# A Nanobody Against a Protein Adenylyltransferase

The target is a protein adenylyltransferase from Methanocorpusculaceae, or possibly one domain of it: MSIRQTVLETLEHEYPYLQERFGLVQLRLFGSVSRGEDSEESDIDLLYIFKPEYETYQNLFALHEYLTELFGRKVDLVSEEWSGERFLSVVLQDAVTCSAGGMA

The starting nanobody is: EVQLVESGGGLVQPGGSLRLSCAASGVTFDNDVMGWFRQAPGKGREFVATHLIGDGIQRTNYADSVKGRFTISRDNAGNSVYLQMNSLRAEDTAVYYCLFHDLRGFTFSMEDVYWGQGTQVTVSS

Predicted complex (target, then binder):
Amino acid sequence: MSIRQTVLETLEHEYPYLQERFGLVQLRLFGSVSRGEDSEESDIDLLYIFKPEYETYQNLFALHEYLTELFGRKVDLVSEEWSGERFLSVVLQDAVTCSAGGMA
Amino acid sequence: EVQLVESGGGLVQPGGSLRLSCAASGVTFDNDVMGWFRQAPGKGREFVATHLIGDGIQRTNYADSVKGRFTISRDNAGNSVYLQMNSLRAEDTAVYYCLFHDLRGFTFSMEDVYWGQGTQVTVSS
């Protein structure tokens, strides 16, 4: 049974806190969970963008620890800004964005 | 196989200095982070300093509590990272762990993080 809905609901609930604490501009779910094709062994794959002043290894490490604890499962974080255009064109087709809602 | 060996810990008086070393083997230094975390008794692991290299950039970052006192450096030829610790205080007492994080895959995953076994630093009169 897919964890897609649970992951999306959790991210929606937590996103305001994640933005404030970690300086996120954007967070998107992608990969097998975003497509509802996940198994019990699947990682949760997320694309992120930080505000420039939050773009540090320690912040990324802390975000990863927080999300791993939150979901109780392996989390993989991929920089949207450092990803190639080909990769993004594929994953964004099925990605679900967790941005703050008020943005058009 | 990645292996990290720390050295240079010990007992030192407040205000003193120590230099920690971490020798890495089984690594290629081209897109990675090396650095130091520490853990005091009864506390969680705490970030100390990192040195990132990749895509033509190098960056160092320090915890606020050690800025101006600690300096991280890297020896490319020797596959080593160092932490120079000056003006040591009692609160710096901890086990210090070397870290290597392979960023060549461009995905942040704990499977690509390697830790040393740690070296004890004790700051006491």

The site has a helical part, which presents the target's Tyr57, Gln58, Leu60, Phe61 and His64, and a neighbouring strand running from Val75 to Ser79. Lys74 and Trp82 flank the strand. The nanobody meets this surface with its CDR loops, chiefly CDR3, and with framework residues such as Phe37, Phe47 and Trp115. Numbering is sequential along each chain and follows no antibody scheme.

Every structure and binding outcome here is a computed prediction, with no experimental measurement behind it. Each step alters the working design, the best so far, and is judged against it.

## Step 1: F108L

As for F108L, the binder is predicted to end up binding worse. Its Phe108, in CDR3, lies against the target's Tyr57, Leu60, Phe61, His64 and Leu77, and forms a backbone hydrogen bond with Leu77. Leucine keeps that bond but no longer reaches Tyr57 or Phe61. A broad ring appears necessary to span this patch, and Phe108 stays.

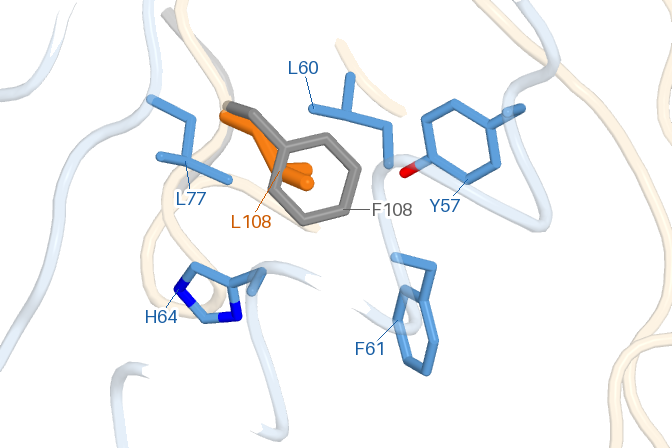
F108L beside target Tyr57, Leu60, Phe61, His64 and Leu77, with the old side chain gray, the new one orange and the target's residues blue. Each close-up shows one of several predicted models, with close polar atoms joined by dashes; the text follows the consensus of the predictions, so the two can differ.

## Step 2: F106H

If we introduce F106H, the prediction is looser binding. Phe106 in CDR3 only grazes the target's Leu77 and Val78, while the more polar histidine makes no lasting contact. Even that light touch may be useful, and phenylalanine is kept.

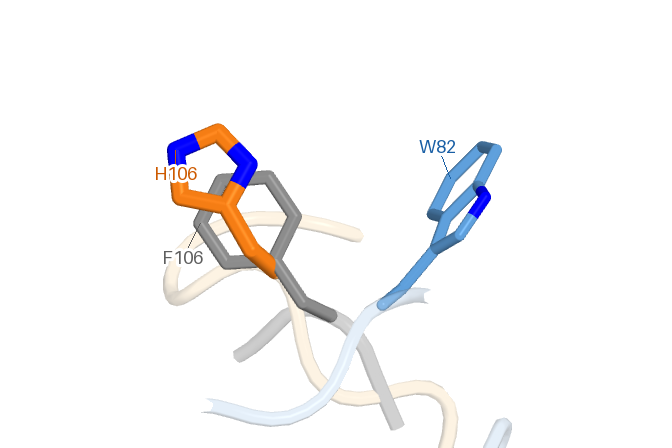
F106H near target Trp82, with the old binder laid onto the new pose.

## Step 3: V33A

V33A seems to enhance predicted affinity. Valine and alanine at this CDR1 position both rest against the target's Tyr57, so the contacts do not explain the gain. The smaller side chain may simply leave the ring more room. Ala33 enters the working design.

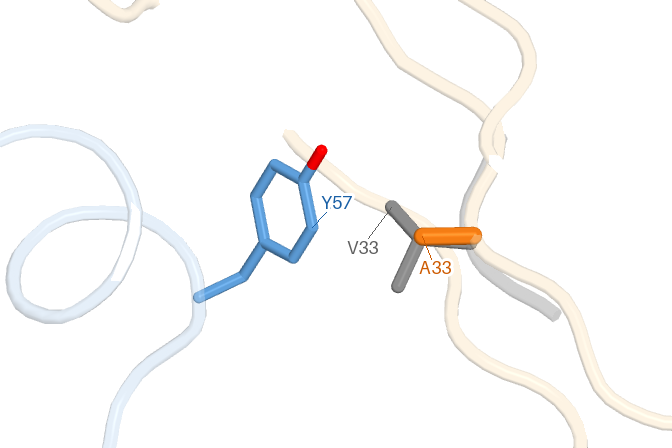
V33A beside target Tyr57.

## Step 4: L52N+F108W

Grafting L52N+F108W onto the working design loosens its modelled grip on the target. In CDR2, Asn52 brushes the target's Tyr57, where leucine had no regular partner. Trp108 keeps the backbone bond and adds a hydrogen bond to the target's His64, but loses side-chain packing with Leu60 and Leu77.

Elsewhere, the binder's Phe37 gains contact with Tyr57, while its Thr107 leaves Asp76 and its Met110 leaves Phe61. The larger ring may fit poorly, although the two substitutions cannot be judged separately. Neither is kept.

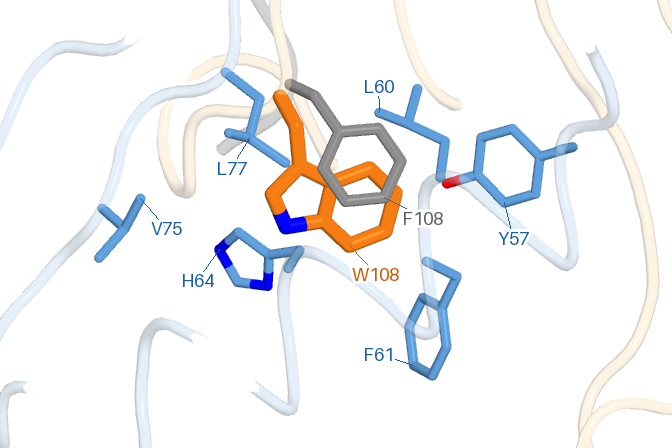
F108W among target Tyr57, Leu60, Phe61, His64, Val75 and Leu77.

## Step 5: D55G

Think of D55G as a downgrade to predicted binding. Asp55 in CDR2 touches the target's Trp82 in the starting design, but it has no stable contact in the current one, and neither does glycine. The contacts offer no explanation, and the substitution is set aside.

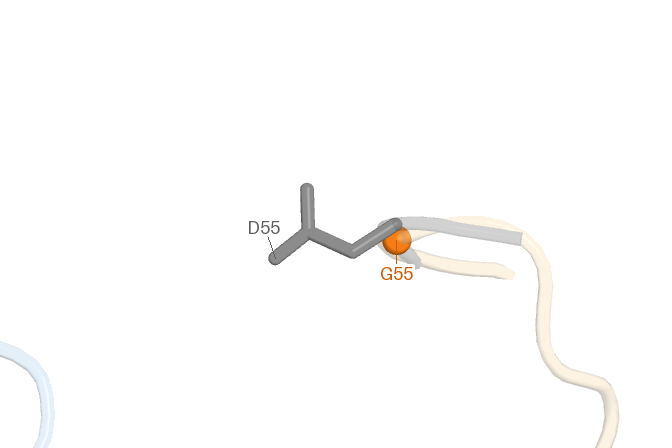
D55G, with no target residue close enough to be drawn.

## Step 6: L52I+H101F

As for L52I+H101F, the binder is expected to bind far worse, and it cannot be placed reliably on the target. Leu52 has no regular contact to lose, whereas His101 in CDR3 both touches and hydrogen-bonds to the target's Tyr57. Phenylalanine cannot supply that bond. This is a plausible cause, though Ile52 may contribute, and the pair is rejected.

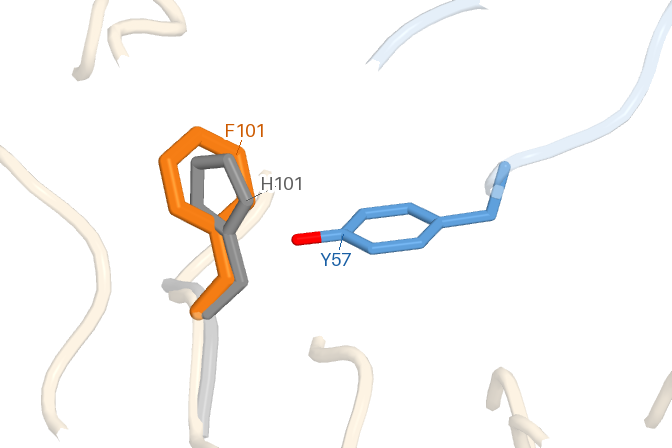
H101F near target Tyr57, with the variant laid onto the earlier design's pose.

## Step 7: F106G

If we introduce F106G, we see looser binding in the model. Glycine gives up the light contact with the target's Leu77 and Val78 and makes a backbone hydrogen bond with its Gly84, and the pose shifts.

The binder's Phe37, Leu99 and Phe108 gain contacts with Tyr57, Phe61 and Ser79, respectively. However, Phe108 comes away from Phe61 and His64, and Thr107 from Asp76. Taken with step 2, this suggests that the nonpolar ring of Phe106 helps seat CDR3, and it is retained.

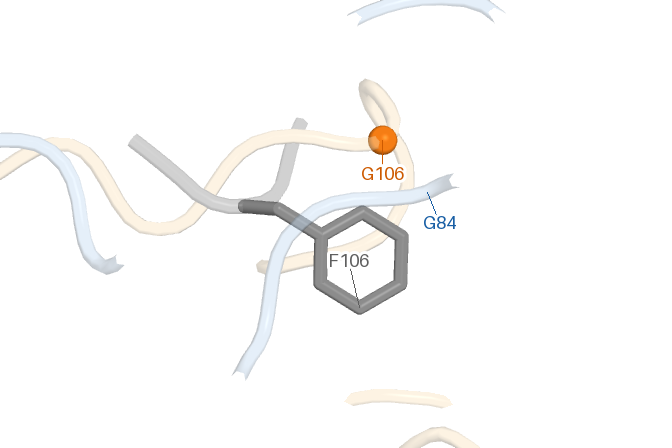
F106G near target Gly84, with the old binder laid onto the new pose.

## Step 8: L99K

L99K seems to diminish predicted affinity sharply, leaving no trustworthy model of the complex. Leu99, at the base of CDR3, lies against the target's Tyr57. Lysine would probably bury a charge among aromatic rings, an expensive exchange for a hydrophobic contact. Leucine stays.

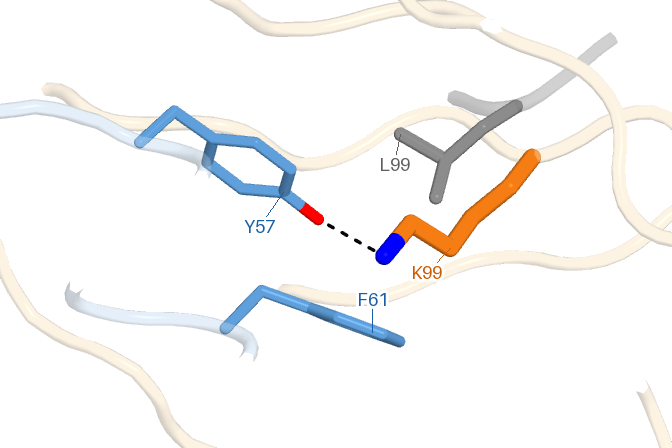
L99K near target Tyr57 and Phe61.

## Step 9: G54I

Grafting G54I onto the working design improves its computed grip. Gly54 in CDR2 makes no persistent contact, but isoleucine reaches the target's Trp82. The binder's Phe106 now meets Trp82 too, and its framework Asn61 hydrogen-bonds to the backbone of the target's Gln58. Covering the broad indole ring with nonpolar side chains probably accounts for the gain. Ile54 is carried forward.

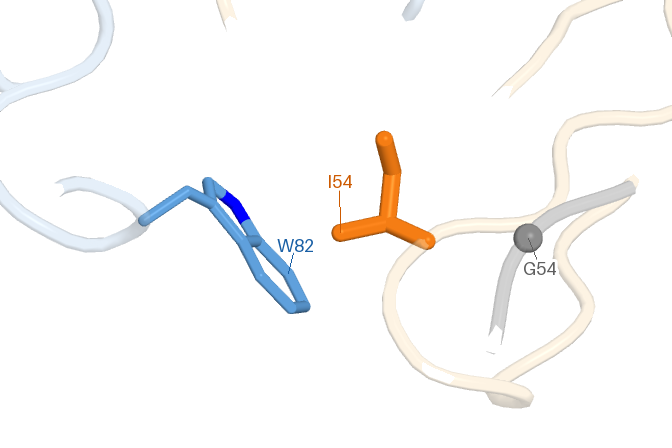
G54I beside target Trp82.

## Step 10: M110S

Think of M110S as a roughly neutral substitution for predicted binding. Met110 in CDR3 lies against the target's Phe61 and His64, whereas serine only skims His64. The binder's Leu99 regains a contact with Tyr57 that had lapsed, and its Asn61 loses the bond to Gln58. Methionine's packing appears dispensable, but with no clear gain the working design is unchanged.

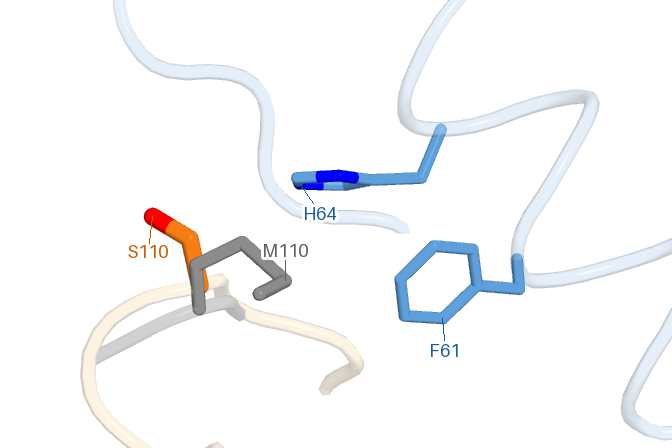
M110S beside target Phe61 and His64.

## Step 11: T50R+F108I

As for T50R+F108I, the binder ends up far worse in predicted binding, with no dependable pose. Thr50 in CDR2 touches the target's Tyr57, where a long, charged arginine may not fit. Isoleucine meanwhile removes the ring with which Phe108 spans the helical patch. Either could be responsible, and both are discarded.

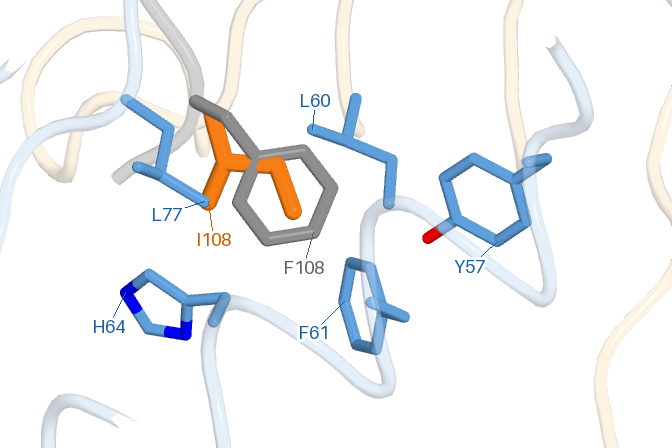
F108I among target Tyr57, Leu60, Phe61, His64 and Leu77.

## Step 12: H101N+E111D

If we introduce H101N+E111D, tighter binding is predicted. Asn101 preserves histidine's packing and hydrogen bond with the target's Tyr57. Also in CDR3, Asp111 keeps the salt bridge to the target's Lys74. It loses glutamate's packing against that lysine, but also avoids its close approach to the negatively charged Asp43.

The binder's Phe106 gains a backbone hydrogen bond with Ser79, and Leu99 again meets Tyr57. Its Asn61 loses the bond to Gln58, and Phe108 its packing with Leu77. Reduced repulsion and better backbone pairing may both help, but neither substitution can take the credit alone. Both are adopted.

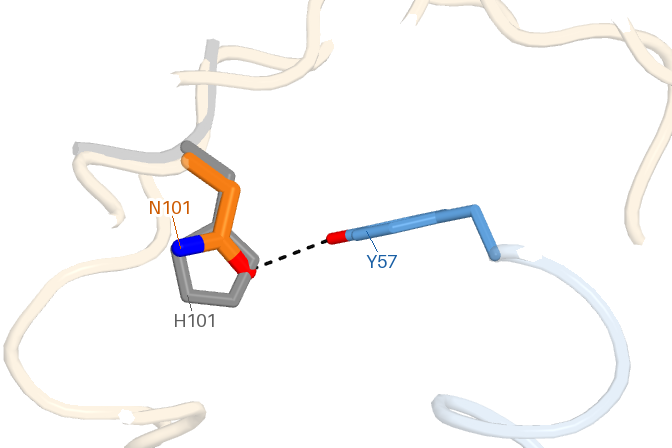
H101N beside target Tyr57.

## Step 13: T50L

T50L seems to diminish computed affinity greatly, and the binder's placement becomes uncertain. The compact Thr50 sits against the target's Tyr57. Both leucine here and arginine in step 11 are larger, which suggests that space is limited, although the lost hydroxyl could also matter. Threonine remains.

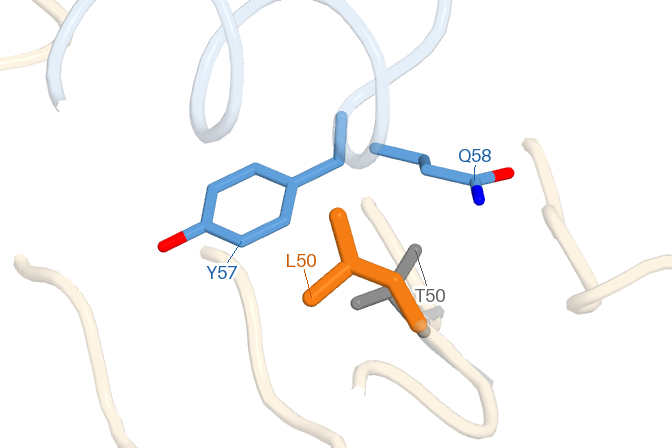
T50L near target Tyr57 and Gln58, with the variant laid onto the earlier design's pose.

## Step 14: D111W

Grafting D111W onto the working design loosens its predicted grip. Tryptophan lies against the target's Lys74 but cannot form aspartate's salt bridge. Charge pairing appears to be worth more here than added surface, so Asp111 is kept.

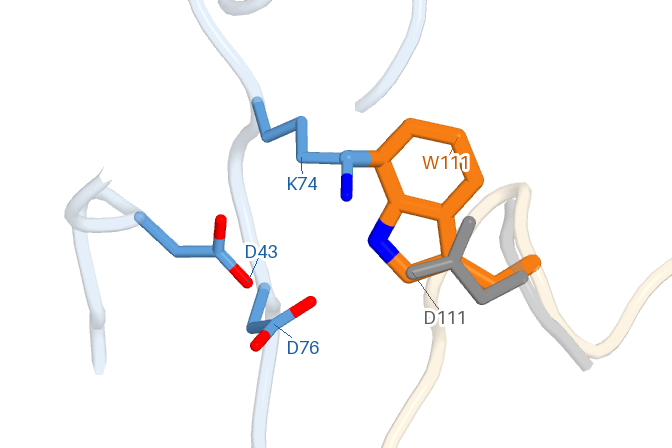
D111W near target Asp43, Lys74 and Asp76.

## Step 15: D55G

Think of D55G, this time, as an upgrade to modelled binding. Aspartate and glycine both make only glancing contact with the target's Trp82, so the contacts do not explain the reversal from step 5. The neighbouring Ile54 is now present, and glycine may help the loop settle it against Trp82. Gly55 joins the working design.

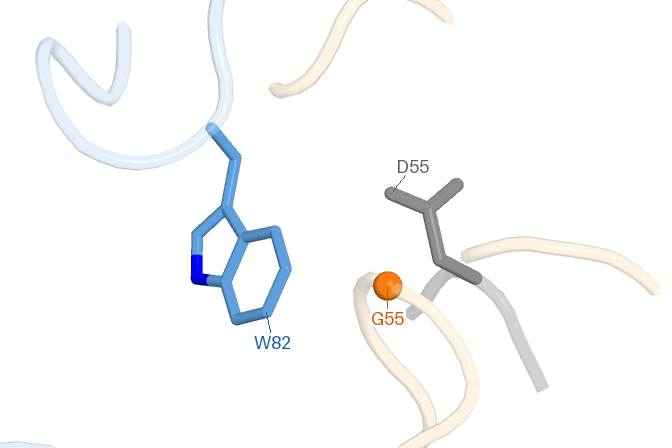
D55G near target Trp82.

## Step 16: M110S

As for M110S, the binder is now predicted to bind better. Serine again gives up methionine's packing with the target's Phe61 and His64, and only brushes His64 and Lys74. This time the binder's Leu99 gains contact with Phe61, perhaps making up for the loss. A substitution that was neutral in step 10 is carried forward in this altered setting.

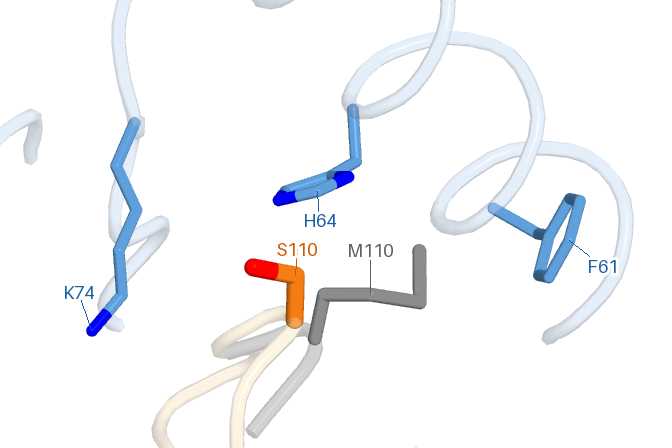
M110S near target Phe61, His64 and Lys74.

## Step 17: F108L

If we introduce F108L into this working design, looser binding is again expected. Leucine retains the target's Leu60 and His64 and the backbone bond with Leu77, but loses Tyr57 and Phe61. The same loss in two settings strengthens the case for the ring, and Phe108 stays.

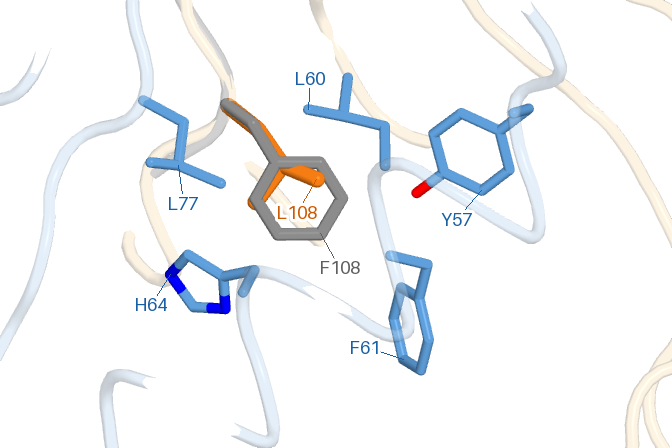
F108L among target Tyr57, Leu60, Phe61, His64 and Leu77.

## Step 18: R59T+T107P

R59T+T107P seems to diminish predicted affinity severely. In CDR2, Thr59 loses arginine's salt bridge to the target's Glu55. In CDR3, Pro107 keeps threonine's contacts with the target's Asp76 and Val78.

Although the binder's Phe108 regains packing with Leu77, its Phe106 loses the backbone bond to Ser79 and its Ile57 leaves Trp82. Proline may distort the stretch that pairs with the strand, but its effect cannot be separated from that of the lost salt bridge. The pair is dropped.

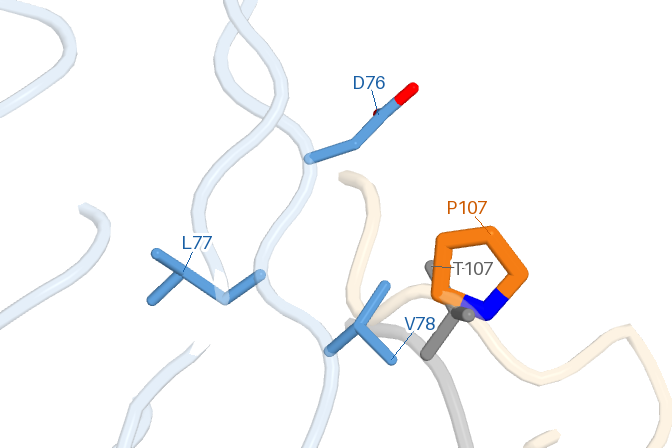
T107P beside target Asp76, Leu77 and Val78.

## Step 19: L99A

Grafting L99A onto the working design greatly loosens its modelled grip. Leu99 now bridges the target's Tyr57 and Phe61, and alanine holds neither. Together with step 8, this suggests that the position needs both bulk and nonpolar character. Leucine is retained.

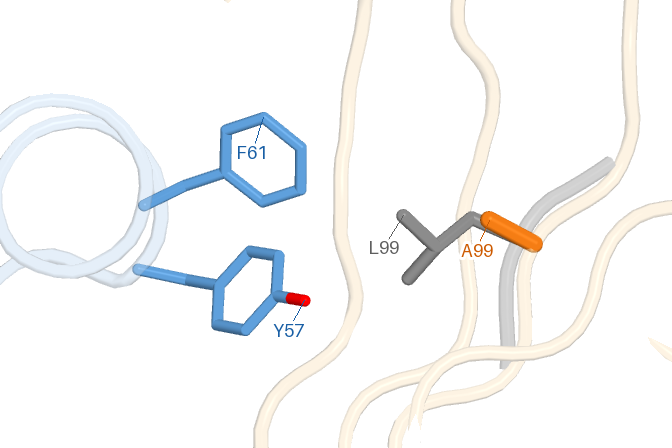
L99A near target Tyr57 and Phe61.

## The resulting design

The best design is the one from step 16, carrying V33A+G54I+D55G+H101N+M110S+E111D. It is predicted to bind far better than the starting nanobody, and its interface is modelled with confidence.

Its sequence is: EVQLVESGGGLVQPGGSLRLSCAASGVTFDNDAMGWFRQAPGKGREFVATHLIIGGIQRTNYADSVKGRFTISRDNAGNSVYLQMNSLRAEDTAVYYCLFNDLRGFTFSSDDVYWGQGTQVTVSS

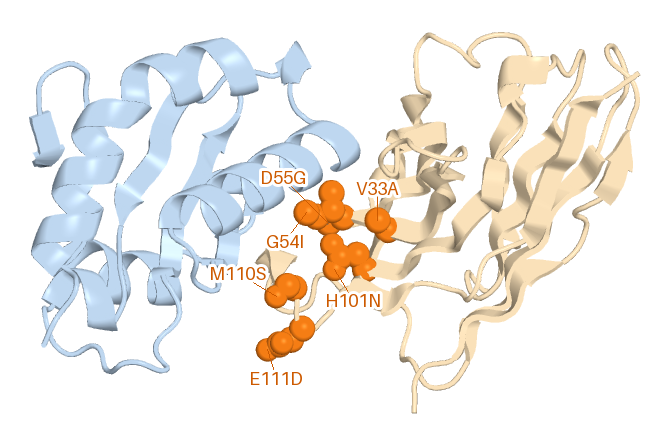
The whole final complex, with the target pale blue, the binder pale orange and the side chains that differ from the start as orange spheres.

## What the target asks of a binder

The predictions favor a close fit around the target's Tyr57 and Phe61. The binder's Phe108 and Leu99 each reach both rings, and its framework Phe37 and Trp115 also cover Phe61. Around Tyr57, the preferred binder residues are a small alanine at 33, a compact threonine at 50 and a hydrogen-bonding side chain such as asparagine at 101.

Along the target's strand, the favored CDR3 makes backbone hydrogen bonds from Phe106 to Ser79 and from Phe108 to Leu77, with Thr107 and Ser109 engaging Asp76. The target's Trp82 suits nonpolar cover from the binder's Ile54, Ile57 and Phe106. At the edges, the best design pairs its Asp111 with Lys74 and its Arg59 with Glu55. Glycine at binder position 55 and serine at 110 help only once other substitutions are in place.

The predictions argue against replacing the binder's phenylalanine at 106 or 108, shrinking or charging position 99, enlarging position 50, and trading the salt bridge at 111 for bulk. Phenylalanine at 101, proline at 107 and loss of Arg59 also call for caution, although each is seen only alongside another substitution.